The starting design is a 63-residue minibinder that lays its first and third helices against a largely helical face of its target, a DNA binding HTH domain-containing protein from Vibrio. All structures and binding effects described here are computed, and none is an experimental measurement.

Target sequence: MCCCTGRSRHLIDQPKIRELIQAQLVEVGSTKATHDLSYVMKVVEDLLIDETVIHTRGNITKAARFLGMNRGTLRAKYERLLQSRRDLHLNSSRKAM

Starting binder sequence: SAEELAGLFEYFASALERRGRHRAARRSRELARELRENAGPRERVIRIMAEFWRMGKRELAAS

The predicted pose of the binder on its target:
């Protein structure tokens, strides 16, 4: 195989970030640019919700109070997050033990 | 994954710099640094993420 030419570490190493940049370039070319800012905000929001609910031991009311978010809004976002994770676990969960 | 999160904050900062938002980019890098220095306590990490999240919502609304 021909190699290998010194493609070295760029700031963007993760495949998921590369896919997002590609999608953003397509969007800029066609309609409005939703730049990588929105992607980062979505990732951080999901992590924040998950970590806060864990920190309060599953107490949605306390987590919502901590975040300053409406309880119903937090619940809906958290349920969506759990569903997404459940689907991922089922797909990759052929656990040996 | 504090390392992954700090890298994400730096990526956000780079995107802000490309748009000329130097103050917000500096803030985002400061938060990434705080995250690396204070990655032990979970409550501290949650507070840092909350600050980033609130700042980022402001920047998105201003765009």

On binder helix 1, Leu8, Tyr11, Phe12, Leu16 and Arg19 cover a nonpolar patch formed by target Leu37, Val40, Met41 and Val43. On helix 3, Phe52 and Leu60 join them, while Met49, Ala50 and Trp53 surround target Leu48. Binder Trp53 also hydrogen-bonds to target Glu45. Near the start of that helix, Ile46 rests against target Glu51, His55 and Phe66, and binder Arg42 forms a salt bridge with the same glutamate.

What does Arg42Asn do, early in helix 3?

Prediction: The modelled interaction is essentially unchanged. The short, neutral asparagine gives up the salt bridge to target Glu51 and only grazes target Arg9, which suggests that this charge pair is dispensable. The starting design remains the running best.

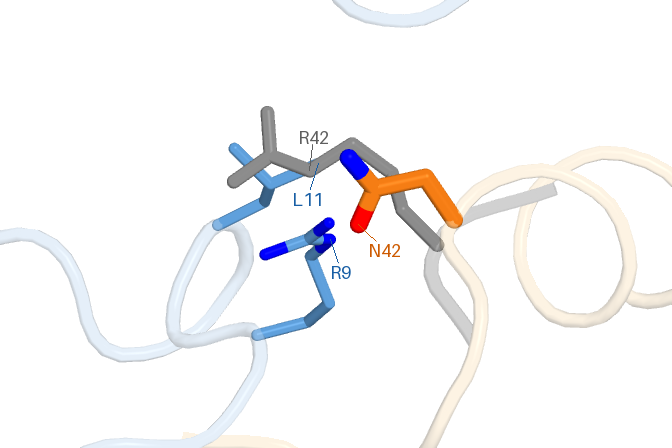
Arg42Asn is shown near target Arg9 and Leu11, with the old side chain in gray, the new one in orange and target residues in blue. Each close-up shows one of several predicted models, with close polar atoms joined by dashes; the description keeps to bonds found in a majority of the models.

How does Ala50Glu fare, in the middle of helix 3?

Prediction: The calculation has no real preference, and the swap is not kept. Glutamate lies against target Leu48 as alanine does, while binder Trp53 loses its hydrogen bond to target Glu45. There seems to be room for a longer side chain, though this charged one brings no benefit.

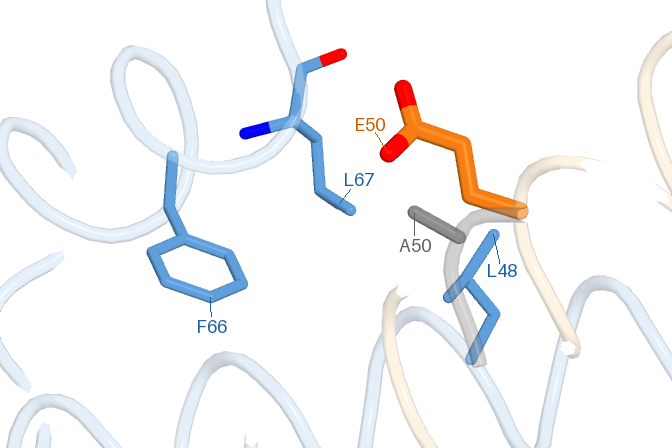
Ala50Glu is shown with target Leu48, Phe66 and Leu67.

What about Met49Tyr, one position earlier?

Prediction: The modelled interaction gets weaker, so methionine stays. Tyrosine retains the contacts with target Leu48 and Glu51 and adds target Ile12, while binder Leu5 gains target Leu47. These added contacts do not explain the loss, although a rigid ring may fit less comfortably than flexible methionine.

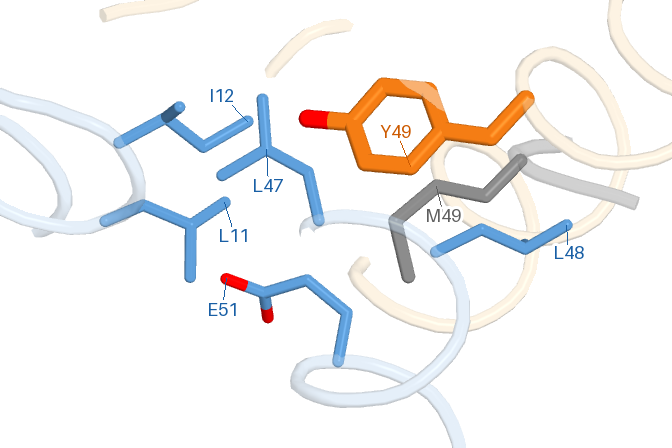
Met49Tyr is shown among target Leu11, Ile12, Leu47, Leu48 and Glu51.

What happens with Tyr11Trp+Lys57Ile, one swap on each contacting helix?

Prediction: This candidate comes out about level with the running best and is set aside. Either ring at binder position 11 covers target Val40, and either side chain at 57 only brushes target Met41. Elsewhere, binder Phe52 gains target Met41 as binder Leu16 leaves target Leu37.

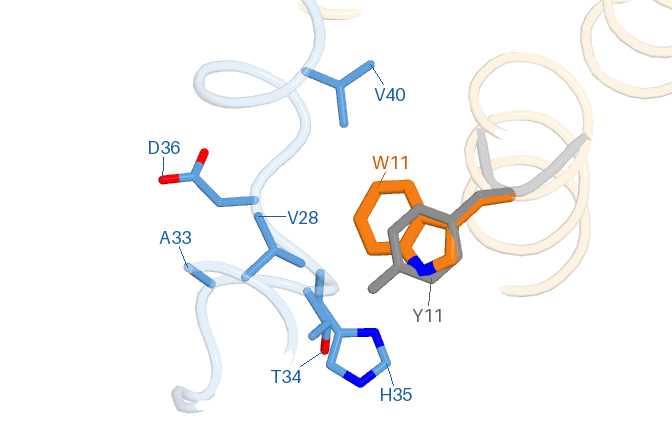
Tyr11Trp is shown with nearby target residues, including Val28, Asp36 and Val40.

How does the calculation treat Leu8Met+Ser63Gln, in helix 1 and at the chain's end?

Prediction: It finds little difference, and neither swap is retained. Methionine keeps target Val43 and trades target Val40 for Ile21, one nonpolar partner for another. Binder Ser63 has no lasting contact, and the glutamine replacing it hardly reaches target Leu37.

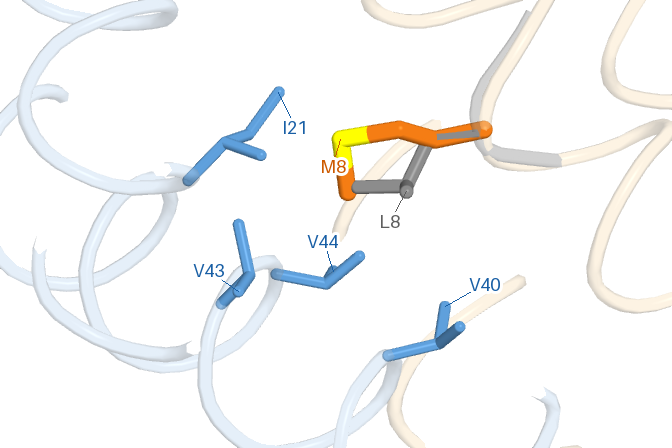
Leu8Met is shown beside target Ile21, Val40, Val43 and Val44.

What follows from Ala50Met+Gly56Lys, both in helix 3?

Prediction: The pair is heavily disfavored by the calculation and is dropped. In the running best, Ala50 meets target Leu48 and Gly56 skims target Met41. After the swaps, the binder cannot be placed reliably, so there are no new contacts to interpret. A long, charged lysine in place of glycine may crowd the interface, but neither swap is tested alone.

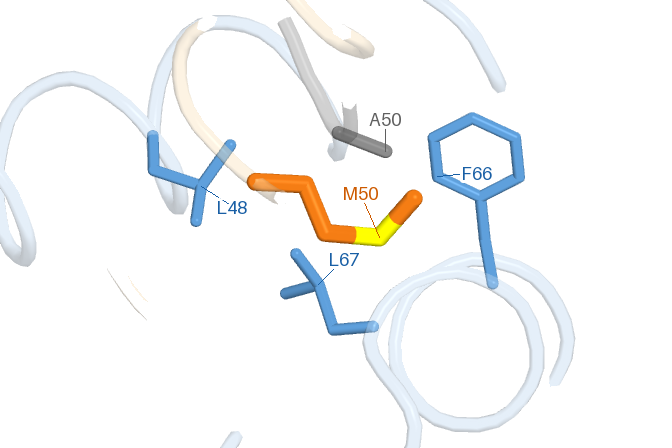
Ala50Met is shown with target Leu48, Phe66 and Leu67.

What is the effect of Ala15Thr in helix 1?

Prediction: The modelled interaction holds steady, and alanine stays. Alanine sits at the fringe of target Asp36 and Leu37, whereas the larger threonine settles against target Ala33 and Leu37. Filling this space apparently adds little.

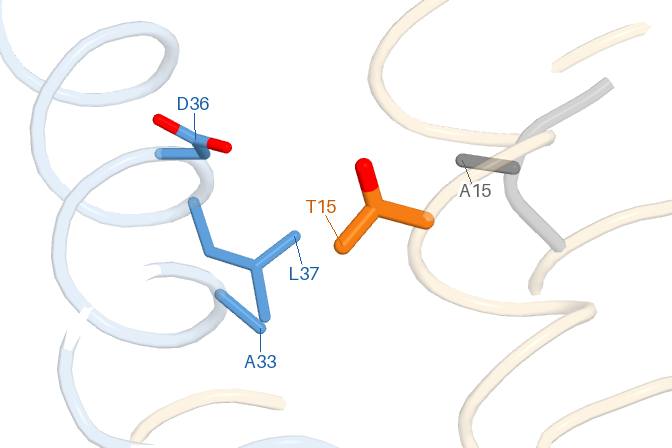
Ala15Thr is shown next to target Ala33, Asp36 and Leu37.

How does Ile46Gln+Trp53Tyr, along helix 3, compare with the running best?

Prediction: The modelled interaction gets weaker, and the candidate is discarded. Glutamine replaces isoleucine's packing against target Glu51, His55 and Phe66 with a hydrogen bond to target Thr52. Tyrosine preserves most of tryptophan's contacts, including the hydrogen bond to target Glu45, but loses target Met69. Binder Leu5 also picks up target Leu47. From this candidate alone, either swap could be responsible.

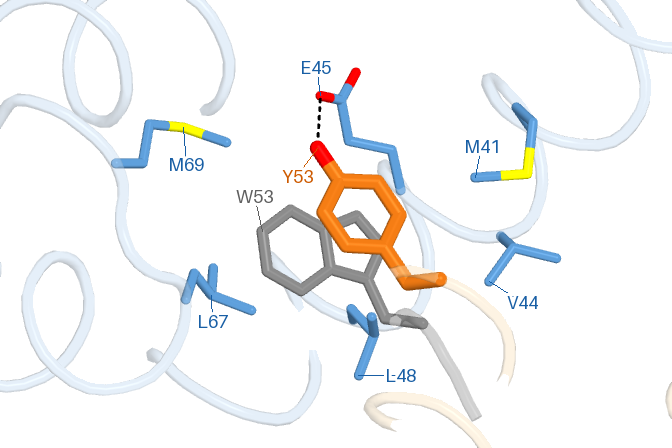
Trp53Tyr is shown among target residues including Met41, Glu45, Leu48 and Met69.

What does Val45Arg+Ala50Leu do on the same helix?

Prediction: The modelled interaction gets stronger, and this candidate becomes the running best. Valine has no consistent partner on the target, whereas the long, positive arginine forms a salt bridge with target Glu51. Leucine keeps alanine's contact with target Leu48 and extends to target Leu67, spanning two nonpolar side chains. Both changes make chemical sense, but their contributions cannot be separated. Both are carried forward.

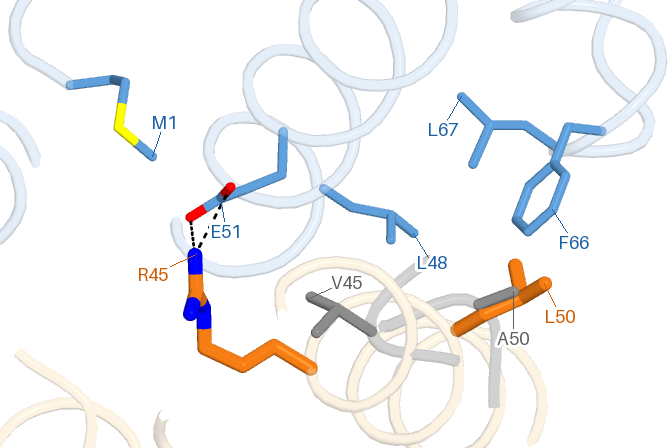
Val45Arg+Ala50Leu is shown with target residues including Leu48, Glu51, Phe66 and Leu67.

On that background, what comes of Glu4Ser+Phe52Thr, in helices 1 and 3?

Prediction: The calculation disfavors the pair, so it is not adopted. Binder position 4 makes only glancing contact, with target Gln14 and Arg18 before and Arg18 after. Threonine loses phenylalanine's hold on target Val40 and Val44 and scarcely meets target Met41. Binder Glu43 also leaves target His55, and binder Trp53 loses its hydrogen bond to target Glu45. Removing the ring from the valines is the likelier cause, though it is not isolated.

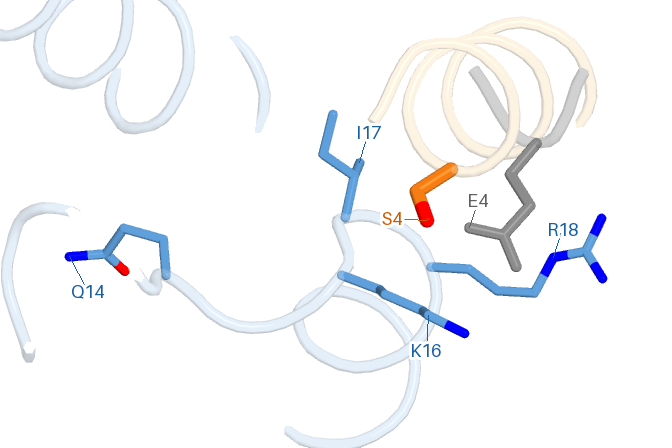
Glu4Ser is shown near target Gln14, Lys16, Ile17 and Arg18.

What does Trp53Tyr do by itself?

Prediction: The outcome is about even, and tryptophan stays. Tyrosine still lies against target Met41, Glu45 and Leu48 and hydrogen-bonds to the glutamate, while exchanging target Met69 for Val44. The smaller ring appears able to do much the same job.

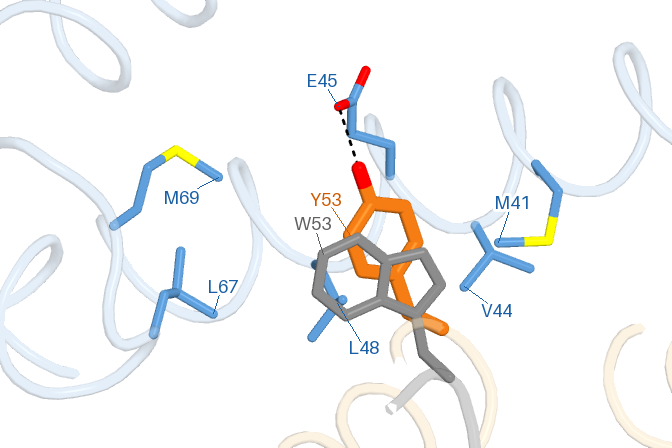
Trp53Tyr is shown with target Met41, Val44, Glu45, Leu48, Leu67 and Met69.

And Ile46Gln by itself?

Prediction: This swap is disfavored by the calculation, so isoleucine remains. Glutamine hydrogen-bonds to target Thr52 and keeps Phe66, but loses target Glu51 and His55. Its binder neighbours let go too, Arg42 and Met49 of target Glu51 and Glu43 of target His55. New contacts from binder Leu8 and Tyr11 to target Leu25 and Val28 evidently do not compensate. Isoleucine's nonpolar bulk seems to seat this end of helix 3, and its removal probably explains the result for Ile46Gln+Trp53Tyr as well.

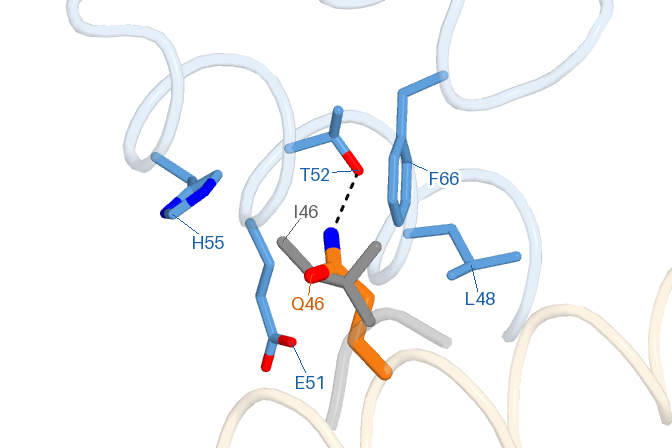
Ile46Gln is shown among target Leu48, Glu51, Thr52, His55 and Phe66.

How does Leu5Ile+Trp53Arg fare, in helices 1 and 3?

Prediction: The modelled interaction is much as before, and the running best stands. Isoleucine rests on target Leu47, which leucine only grazes. Arginine loses target Met69 but lays its long chain along target Met41 and Leu48 and forms a salt bridge with Glu45, plausibly standing in for both sides of tryptophan's chemistry. Among other shifts, binder Phe9 gains target Val44 and binder Arg19 pairs with target Asp36, while binder Leu8 and Glu43 lose target Val40 and His55, respectively.

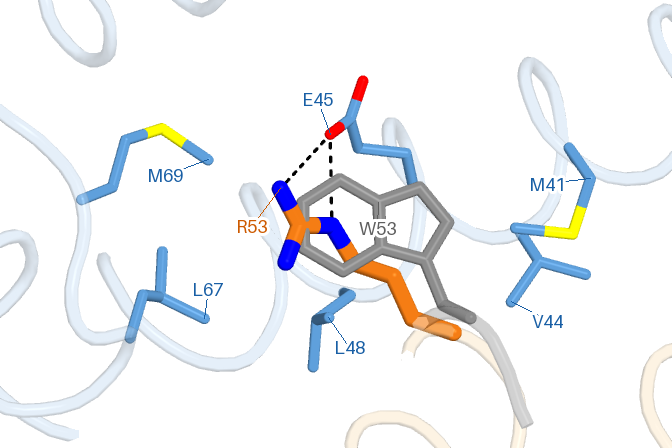
Trp53Arg is shown with target residues including Met41, Glu45, Leu48 and Met69.

What about Arg19Glu+Leu60Gln, toward the ends of helices 1 and 3?

Prediction: The calculation is largely indifferent, and neither swap is kept. In the running best, Arg19 hydrogen-bonds to the backbone of target Ala33 and leans on Leu37, whereas glutamate simply touches target Ala33. Glutamine keeps leucine's contact with target Met41 but loses target Leu37. These outlying contacts appear to be expendable.

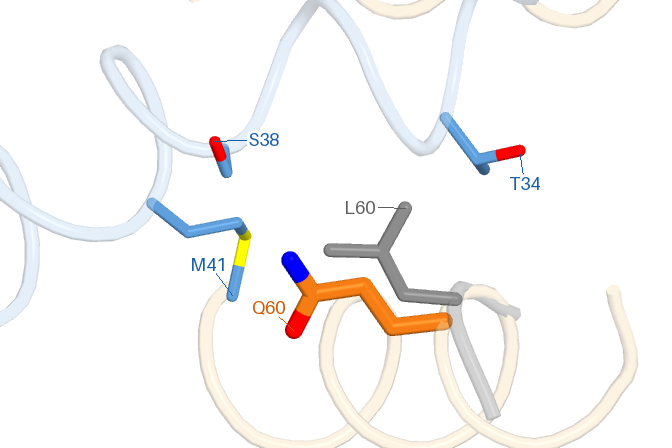
Leu60Gln is shown near target Thr34, Ser38 and Met41.

What results from Arg19Ala+Trp53Phe?

Prediction: There is no appreciable change, and the candidate is set aside. Alanine gives up arginine's contacts altogether. Phenylalanine covers target Met41, Glu45 and Leu48 without reaching Met69 or offering a hydrogen bond, and binder Phe52 slips off target Val40. This suggests that covering the surface matters more at binder position 53 than making the polar link.

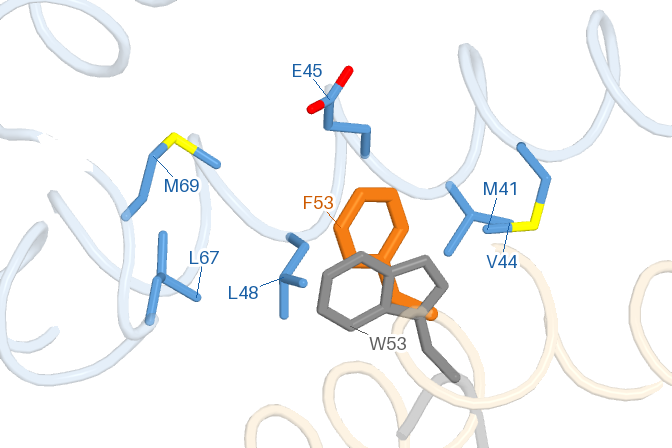
Trp53Phe is shown among target residues including Met41, Glu45 and Leu48.

What does Leu5Thr do, near the start of helix 1?

Prediction: The swap is favored by the calculation and joins the running best. Leucine only skims target Val44 and Leu47, whereas the smaller threonine sits against Leu47. Along the helix, binder Phe9 gains target Val44, binder Tyr11 gains target Ile21, and binder Arg19 forms a salt bridge with target Asp36, although binder Leu8 loses target Val40. A compact side chain may let the helix settle better. Several of these shifts also appear with Leu5Ile+Trp53Arg, without a gain, so the contacts are only a partial explanation.

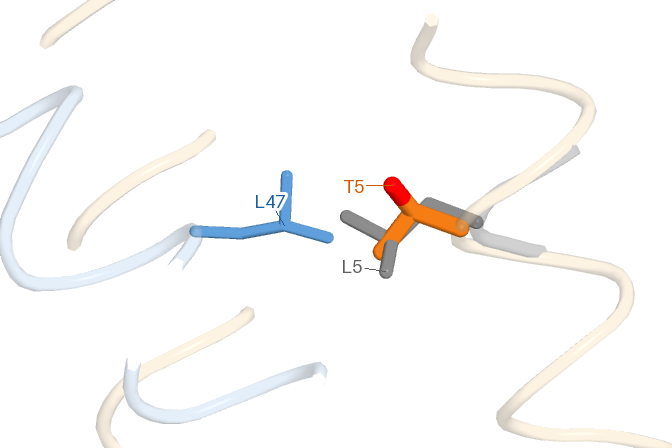
Leu5Thr is shown beside target Leu47.

How does Ala15Leu+Arg42Gln compare, in helices 1 and 3?

Prediction: The modelled interaction stays about the same, so the pair is not carried forward. Leucine adds target Ala33 and Asp36 to alanine's contact with Leu37. Glutamine replaces arginine's salt bridge to target Glu51 with hydrogen bonds to Glu51 and His55, and loses target Ile54. Among other shifts, binder Arg19 trades its polar links to target Ala33 and Asp36 for one to Thr34. The gains and losses may simply cancel.

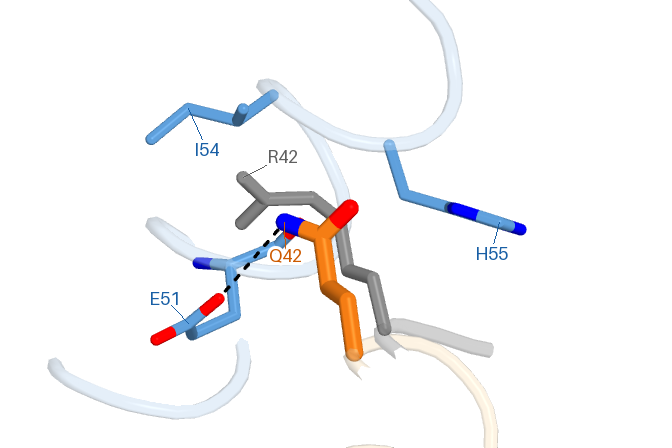
Arg42Gln is shown with target Glu51, Ile54 and His55.

Which design comes out best overall?

It carries Leu5Thr+Val45Arg+Ala50Leu. Its modelled interaction is far stronger than that of the starting design, and its interface is predicted with confidence.

Final binder sequence: SAEETAGLFEYFASALERRGRHRAARRSRELARELRENAGPRERRIRIMLEFWRMGKRELAAS

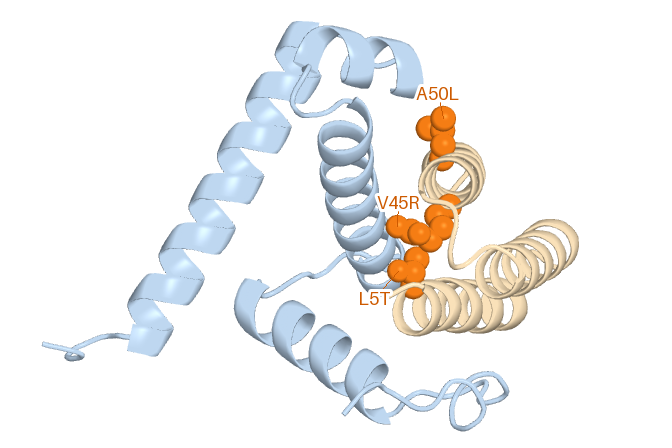
The whole final complex is shown with the target in pale blue, the binder in pale orange and the side chains of Leu5Thr+Val45Arg+Ala50Leu as orange spheres.

What does this target want from a binder?

The predictions favor nonpolar cover along the target strip running from Leu37 through Val40, Met41, Val44 and Leu48 to Phe66 and Leu67. On binder helix 3, that means branched Ile46, flexible Met49 and probably aromatic Phe52. Leucine at binder position 50 is favored together with arginine at 45, which pairs with target Glu51. Binder position 53 seems to need only a large side chain across target Met41 and Leu48: tyrosine serves, as do phenylalanine and arginine in paired swaps.

On binder helix 1, the predictions favor compact threonine at position 5 against target Leu47, with Leu8, Phe9, Tyr11 and Phe12 supplying nonpolar contact. Binder positions 15, 19, 42 and 60 tolerate the swaps tried without gaining from them.

The predictions argue against polar glutamine at binder position 46, tyrosine at 49, the pair that removes the Phe52 ring, and above all Ala50Met+Gly56Lys. An added contact or hydrogen bond does not by itself strengthen the modelled interaction, particularly when it displaces central nonpolar packing.